The target was the ribonuclease P protein component from a Thiotrichaceae bacterium.

Target sequence: MSLLKEIYSREYRLTKPQEFQFVFQKARKIPSRDHTILVRENDLGYPRLGLIVSKKCSKLAVERNRFKRVVRERFRREKDRIGGYDVLVIARPGLAKKDNTRLDSALERLWTTLAT

Starting nanobody, numbered sequentially along the chain: QVQLQESGGGLVQAGGSLRLSCAVSGIIGSIYNLYWYRQAPGKQRELVAIILSNGIIGYADSAKGRFTISRDNTKNTVYLQMDNLKPEDTAVYYCNADRGDDDYWGQGTQVTVSS

Folding the sequences together gives this model.
Amino acid sequence: MSLLKEIYSREYRLTKPQEFQFVFQKARKIPSRDHTILVRENDLGYPRLGLIVSKKCSKLAVERNRFKRVVRERFRREKDRIGGYDVLVIARPGLAKKDNTRLDSALERLWTTLAT
Amino acid sequence: QVQLQESGGGLVQAGGSLRLSCAVSGIIGSIYNLYWYRQAPGKQRELVAIILSNGIIGYADSAKGRFTISRDNTKNTVYLQMDNLKPEDTAVYYCNADRGDDDYWGQGTQVTVSS
């Protein structure tokens, strides 16, 4: 049993256009080679994650879904040490063939930057 | 090699309008995420507007309601229409594109808004 799976619910997700616009309005870009990462402080006391993965990143749905799963799993593990930030992770077009180890390393740097 | 070239900057009175263009040279058109940034003297570079490869558009608070980003994929050009300009909009405006491991910046175009 994993309570983390049960509590990674809709409240931790950015999916609606107005939620993306909230991030864009006062976004800070976190340096990353592999992604475009935009963050904005929120008033919630906990983080939320939004993902944008276009078909130009990968035409294969299985690859896009794998990317989303990797990012969500790492967010789920780290969310309790991340403050009240809305985080938008945007896959760069043309990144379809990067393996999970490289994605995981980039996400680790992101979460480390946002911790504290 | 991909190159970005901004144009359309200049001097304008407050309340005026300018249209910035960023030509993306190379074979590759709509597969970039495209951004406008600006940097005023003594300030950090800040995001102004976003147009993503999937068509999602976003604006910073400073731009919302006054600036419009658009893209012409047949010309590989991104535009920033800037209306009702204010002196605080004075800055160098940069076009930025990203794809894969690559992050490309133009050299910038100066926008100066006089009171």

Every structure and outcome below reflects a computer prediction of the interface, and none was measured in a laboratory.

## Step 1: positions 57 and 102

The binder with I57→T + D102→G came out ahead in the prediction and became the baseline. Position 57, in CDR2, kept its backbone hydrogen bond to target Q21, while position 102, in CDR3, still only grazed target R92. Binder S53 gained contact with target P93, but the contacts offered no clear explanation for the improvement.

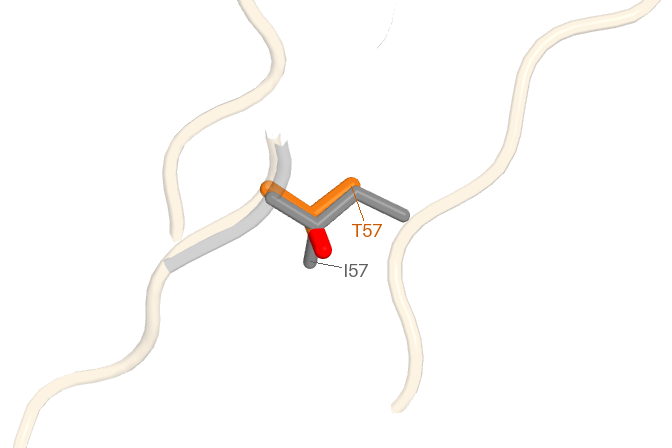
I57→T is shown with no target residue near enough to draw; close-ups color the old side chain gray, the new one orange and target residues blue. Each close-up shows one of several predicted models, with close polar atoms joined by dashes; the description keeps to bonds found in a majority of the models.

## Step 2: positions 31, 35, 53 and 54

I31→D + Y35→F + S53→T + N54→G was predicted to boost binding, and all four replacements were carried forward. In CDR1, F35 gave up tyrosine's hydrogen bond to target T36 but lay against both T36 and K29, while D31 merely brushed target P93. Binder T53 stayed against P93, G54 loosened the contact with target S54, and binder N33 gained a hydrogen bond to the target's A91 backbone. No single replacement could be credited.

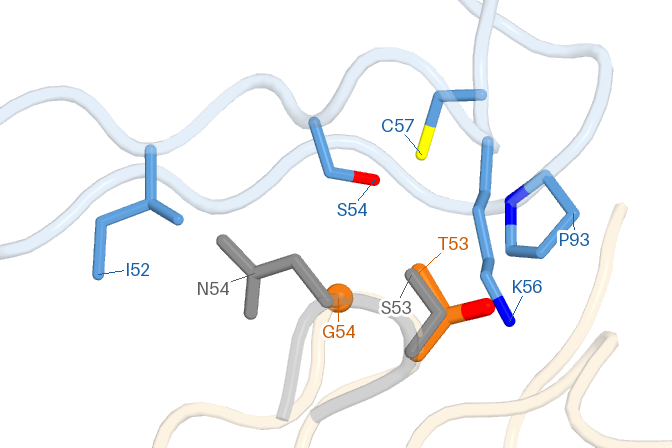
S53→T + N54→G is shown beside target I52, S54, K56 and P93.

## Step 3: positions 33 and 100

N33→D + G100→L was predicted to bind worse than the baseline and was discarded. Binder D33 still hydrogen-bonded to target T36 but lost the bond to the A91 backbone, plausibly because aspartate lacks asparagine's donor group. In CDR3, L100 touched target D34, R92, G94 and K98, but glycine's backbone bond to R92 was gone from that position.

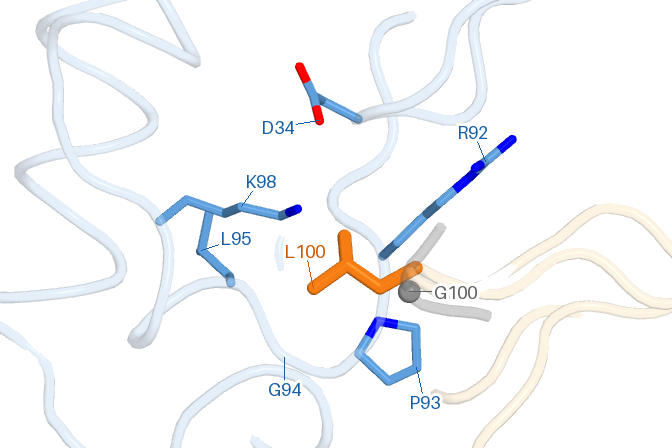
G100→L is shown among target D34, R92, G94 and K98.

## Step 4: positions 33, 35, 53 and 54

N33→L + F35→Y + T53→Y + G54→H came out far behind in the prediction. The nonpolar L33 could not maintain the hydrogen bonds to target T36 and A91, and Y35 only skimmed target K29 and T36. Binder Y53 and H54 added contact with target K56 and S54, respectively, but binder I56 left target F24 and I52. The bulkier CDR2 may have become poorly seated.

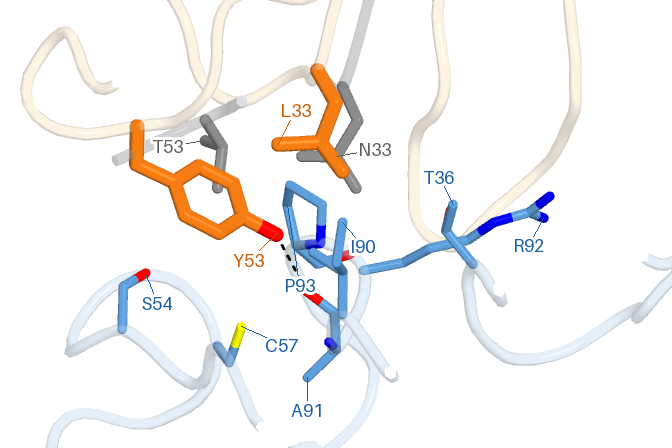
T53→Y + N33→L is shown with target T36, S54, A91 and P93.

## Step 5: positions 35 and 100

F35→D + G100→W was computed to be strongly unfavorable. Binder D35 lost the ring's contact with target T36 and formed no salt bridge with nearby K29. W100 brushed a broad stretch of the target, including R92, P93 and K98, without settling against it or keeping the backbone bond to R92. Neither opposite charge nor greater size guaranteed a useful contact.

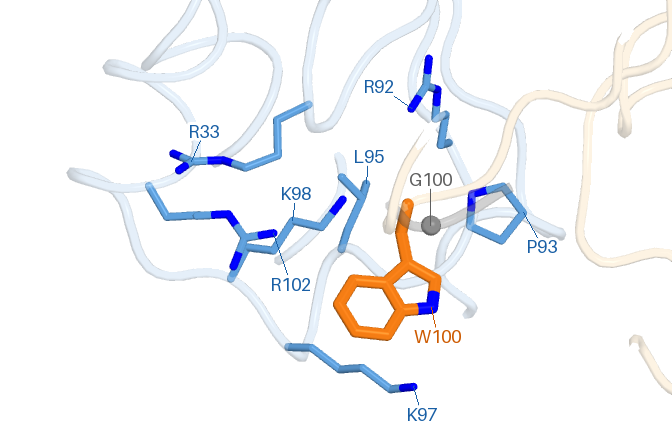
G100→W is shown near target R33, R92, P93 and K98.

## Step 6: positions 35, 54, 99 and 103

The prediction put F35→Y + G54→A + R99→K + D103→G behind the baseline. Binder G103 lost aspartate's salt bridge to target K29, and K99 put a positive charge beside target R92, both plausible electrostatic costs. Y35 retained target K29 but not T36, while A54 still only grazed target S54. The binder also moved on the target, and its L52 separated from target I52.

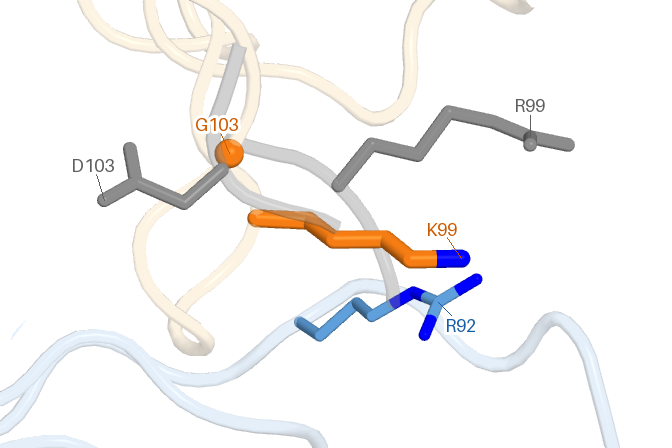
R99→K + D103→G is shown near target R92, with the old binder superimposed on the new pose.

## Step 7: positions 52 and 59

L52→V + Y59→F was predicted to diminish binding. Binder L52 had spanned target I52 and I90, both hydrophobic strand residues, whereas the shorter valine reached only I90. Position 59 remained marginal to target Q21, F24 and Q25 with either ring. Lost hydrophobic contact was therefore the likelier cause, although the replacements were not tested separately.

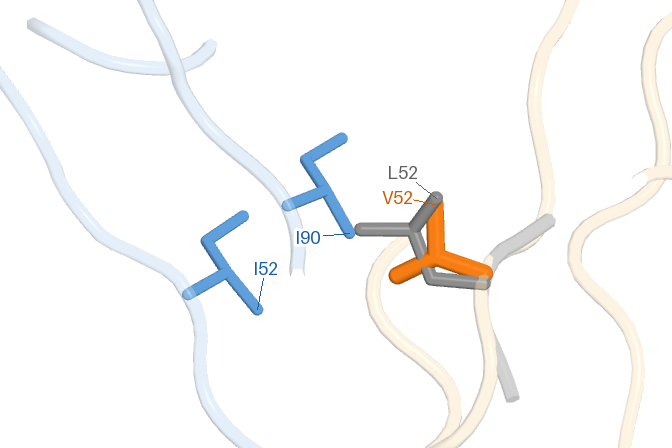
L52→V is shown beside target I52 and I90.

## Step 8: positions 50, 52, 59 and 98

With I50→L + L52→Y + Y59→N + D98→H, the binder was predicted to bind far worse. It could not be placed reliably, so its new contacts were unknown. In the baseline, binder I50 rested on target F24, L52 on target I52 and I90, and D98 formed salt bridges with target K29 and R92. Disturbing hydrophobic and charged anchors together may have been too much.

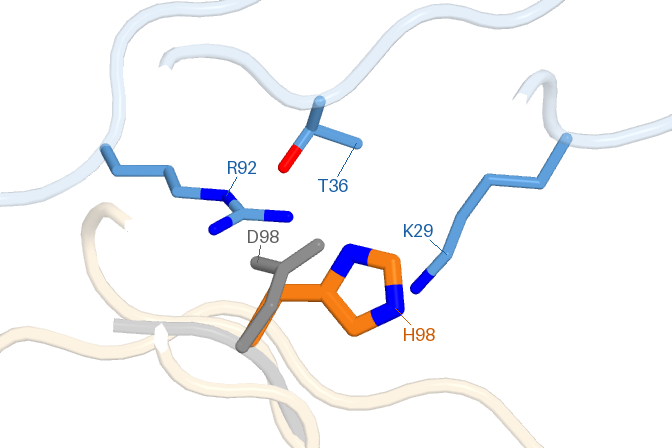
D98→H is shown near target K29, T36 and R92, with the variant superimposed on the earlier design's pose.

## Step 9: positions 35, 54, 56 and 100

F35→L + G54→P + I56→L + G100→N fell far behind in the prediction. Binder L35 made no lasting contact, and L56 lost target F24 while only skimming F20 and I52. P54 met target S54, and N100 hydrogen-bonded to the target's P93 backbone, but these gains apparently did not compensate. The losses at 35 and 56 suggested that shape mattered as well as hydrophobicity.

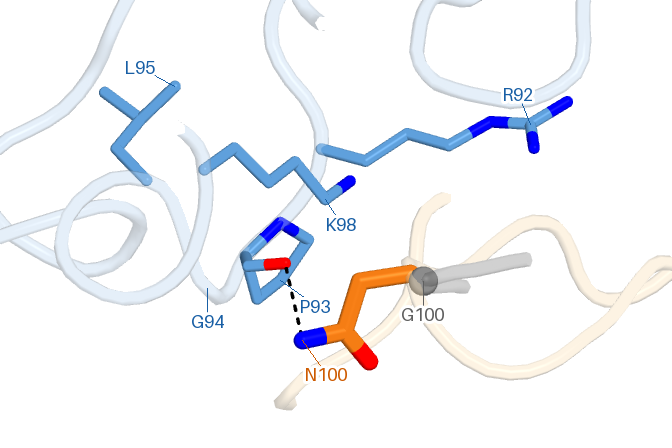
G100→N is shown beside target R92, P93 and G94.

## Step 10: positions 99 and 101

R99→D + D101→S was predicted to bind better, making it the new baseline. Binder D99 only grazed target R92 and P93, where arginine had rested against P93, and S101 gave up a salt bridge to target R102. Binder N33 lost its bond to target A91, and G100 traded a backbone bond to target R92 for one to K98. These contacts did not explain the gain, though removing a positive charge near a basic target loop may have helped.

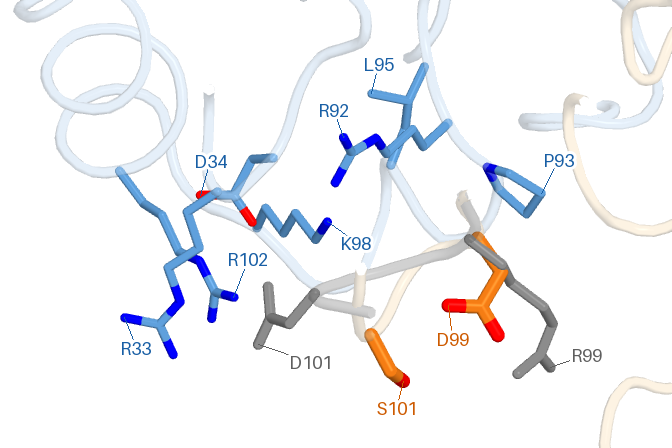
R99→D + D101→S is shown with target R92, P93, K98 and R102.

## Step 11: positions 54 and 100

G54→T + G100→Y was predicted to diminish binding sharply and was not kept. Binder T54 made only glancing contact with target I52 and S54. Y100 exchanged the backbone bond to target K98 for one to P93 and leaned on G94. The contacts alone hardly explained so large a drop, but either loop may have needed glycine's small size or backbone freedom.

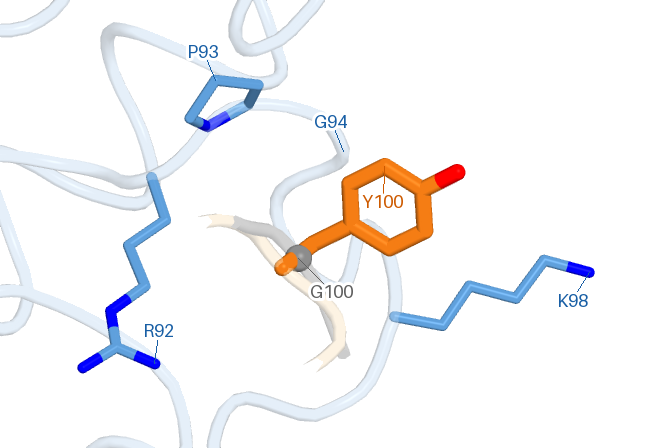
G100→Y is shown near target P93, G94 and K98.

## Step 12: positions 35 and 98

F35→Y + D98→N came out far behind in the prediction. Binder N98, similar to aspartate in size but neutral, lost the salt bridges to target K29 and R92 and the hydrogen bond to T36, bonding instead to the D34 backbone. Y35 gained a hydrogen bond to target T36, while binder N33 lost its own. The missing charge was a likely cause, though it was not isolated.

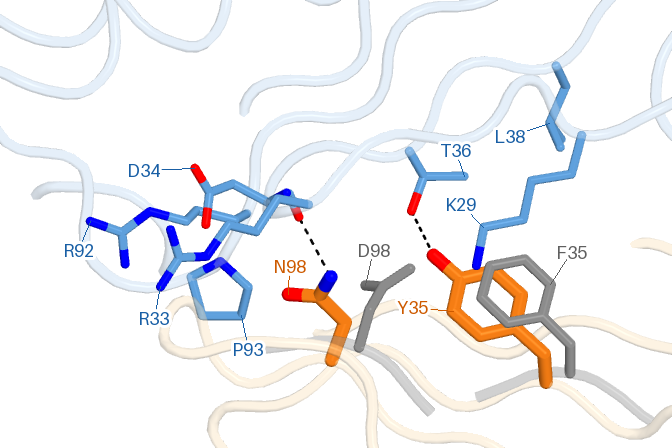
D98→N + F35→Y is shown with target K29, D34, T36 and R92.

## Step 13: positions 33 and 35

For N33→G + F35→Y, the computed effect was strongly unfavorable. No dependable binding arrangement emerged. Glycine removed the binder side chain that had hydrogen-bonded to target T36, and tyrosine added a hydroxyl to the ring beside target K29 and T36. Since the starting binder had accommodated Y35, the loss of N33 was the stronger suspect.

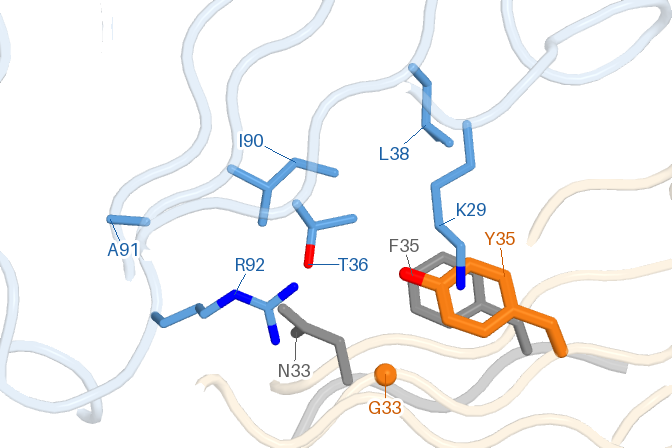
N33→G + F35→Y is shown near target K29, T36 and A91.

## Step 14: positions 58 and 100

G58→F + G100→M was predicted to bind much worse. Binder F58 reached target F20, F24 and I52, but binder I56 lost F24 and T57 lost its bond to target Q21. The new ring seemed to displace existing contacts. M100 touched target K97 in place of the backbone bond to K98.

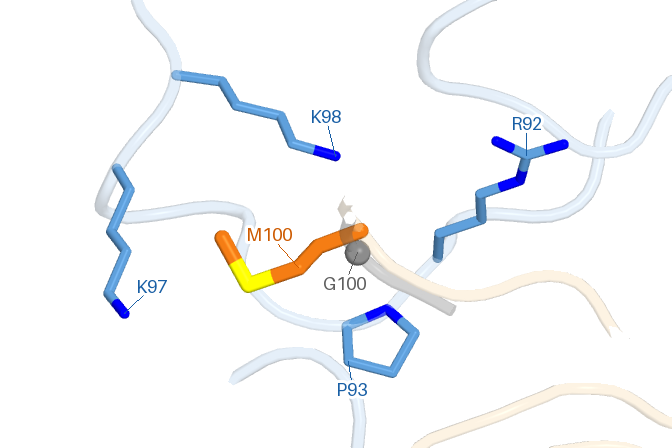
G100→M is shown near target R92, K97 and K98.

## Step 15: positions 57 and 58

The prediction placed T57→I + G58→R far behind the baseline. Binder R58 lay against target F24, while I56 lost that contact, position 57 lost its bond to target Q21, and framework D61 lost its backbone bond to target Q25. I57 had made the Q21 bond in the starting binder, so crowding at 58 was the more plausible explanation.

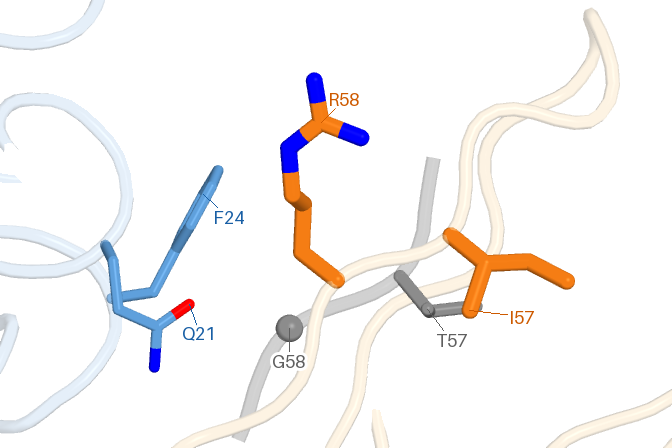
T57→I + G58→R is shown beside target Q21 and F24.

## Step 16: positions 30, 52, 98 and 99

S30→F + L52→T + D98→F + D99→S was computed to be highly unfavorable. Binder F30 lost serine's hydrogen bond to target K56, and T52, like valine earlier, reached target I90 but not I52. F98 spread across target S32 through T36, and S99 made a backbone bond to target R92. These additions apparently could not offset the losses, which included the salt bridges of binder D98.

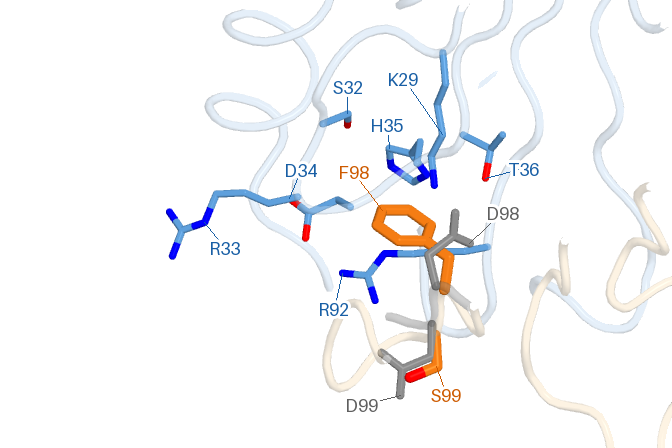
D98→F + D99→S is shown with target K29, D34, T36 and R92.

## Step 17: positions 35 and 50

F35→V + I50→Y was predicted to reduce binding greatly. The binder settled differently, with V35 leaving target K29 and T36 to join Y50 against target F24. Binder Y37 and L47 also engaged F24, but I56 lost it, and the backbone bonds of T57 and D61 to target Q21 and Q25 disappeared. Shrinking one side chain while enlarging the other probably upset the fit.

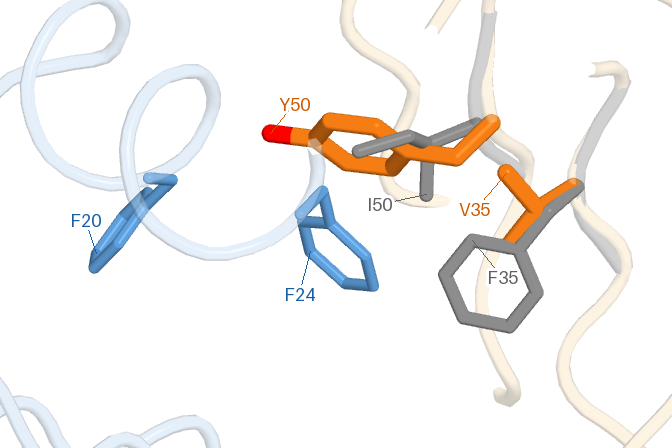
F35→V + I50→Y is shown near target F20 and F24, with the old binder superimposed on the new pose.

## Step 18: positions 30 and 52

S30→E + L52→W came out far behind in the prediction. The binder's placement was too uncertain to assign contacts. Glutamate might in principle have paired with target K56, but tryptophan may have been too large for leucine's place against target I52 and I90. Tyrosine at binder position 52 had likewise accompanied an unresolved placement.

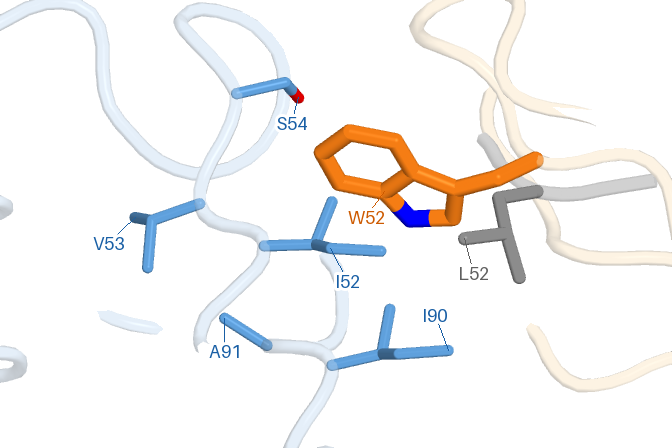
L52→W is shown beside target I52, S54 and I90.

## What the predictions favored

The best design was the baseline from step 10, which had a confidently modelled interface and was predicted to bind far better than the starting nanobody. It carried I31→D + Y35→F + S53→T + N54→G + I57→T + R99→D + D101→S + D102→G.

Final sequence: QVQLQESGGGLVQAGGSLRLSCAVSGIIGSDYNLFWYRQAPGKQRELVAIILTGGITGYADSAKGRFTISRDNTKNTVYLQMDNLKPEDTAVYYCNADDGSGDYWGQGTQVTVSS

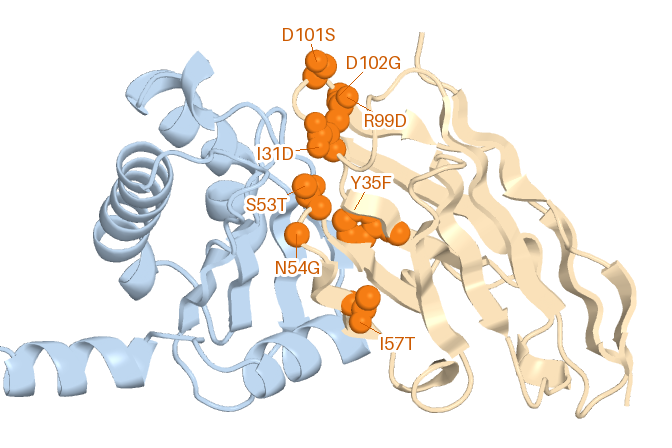
The final complex is shown with the target in pale blue, the binder in pale orange and the side chains that differ from the start as orange spheres.

Because replacements always came in groups, preferences at individual positions remained inferences. Against the hydrophobic patch of target F24, I52 and I90, the predictions favored medium-sized aliphatic side chains: binder I50, L52 and I56. Beside target K29, T36 and R92, they favored an aromatic F35, a hydrogen-bonding N33 and a negatively charged D98, with binder N96 and D103 also engaging K29. At the edges, the small polar S30 bonded to target K56, while the backbones of binder T57, D61 and G100 held target Q21, Q25 and K98, respectively.

The predictions also favored glycine at binder positions 54, 58 and 100, and possibly the absence of positive charge at 99. They argued against neutralizing D98, replacing N33, shortening or enlarging L52, removing the ring at 35, or adding bulk at those glycines, even when the larger side chain touched more of the target.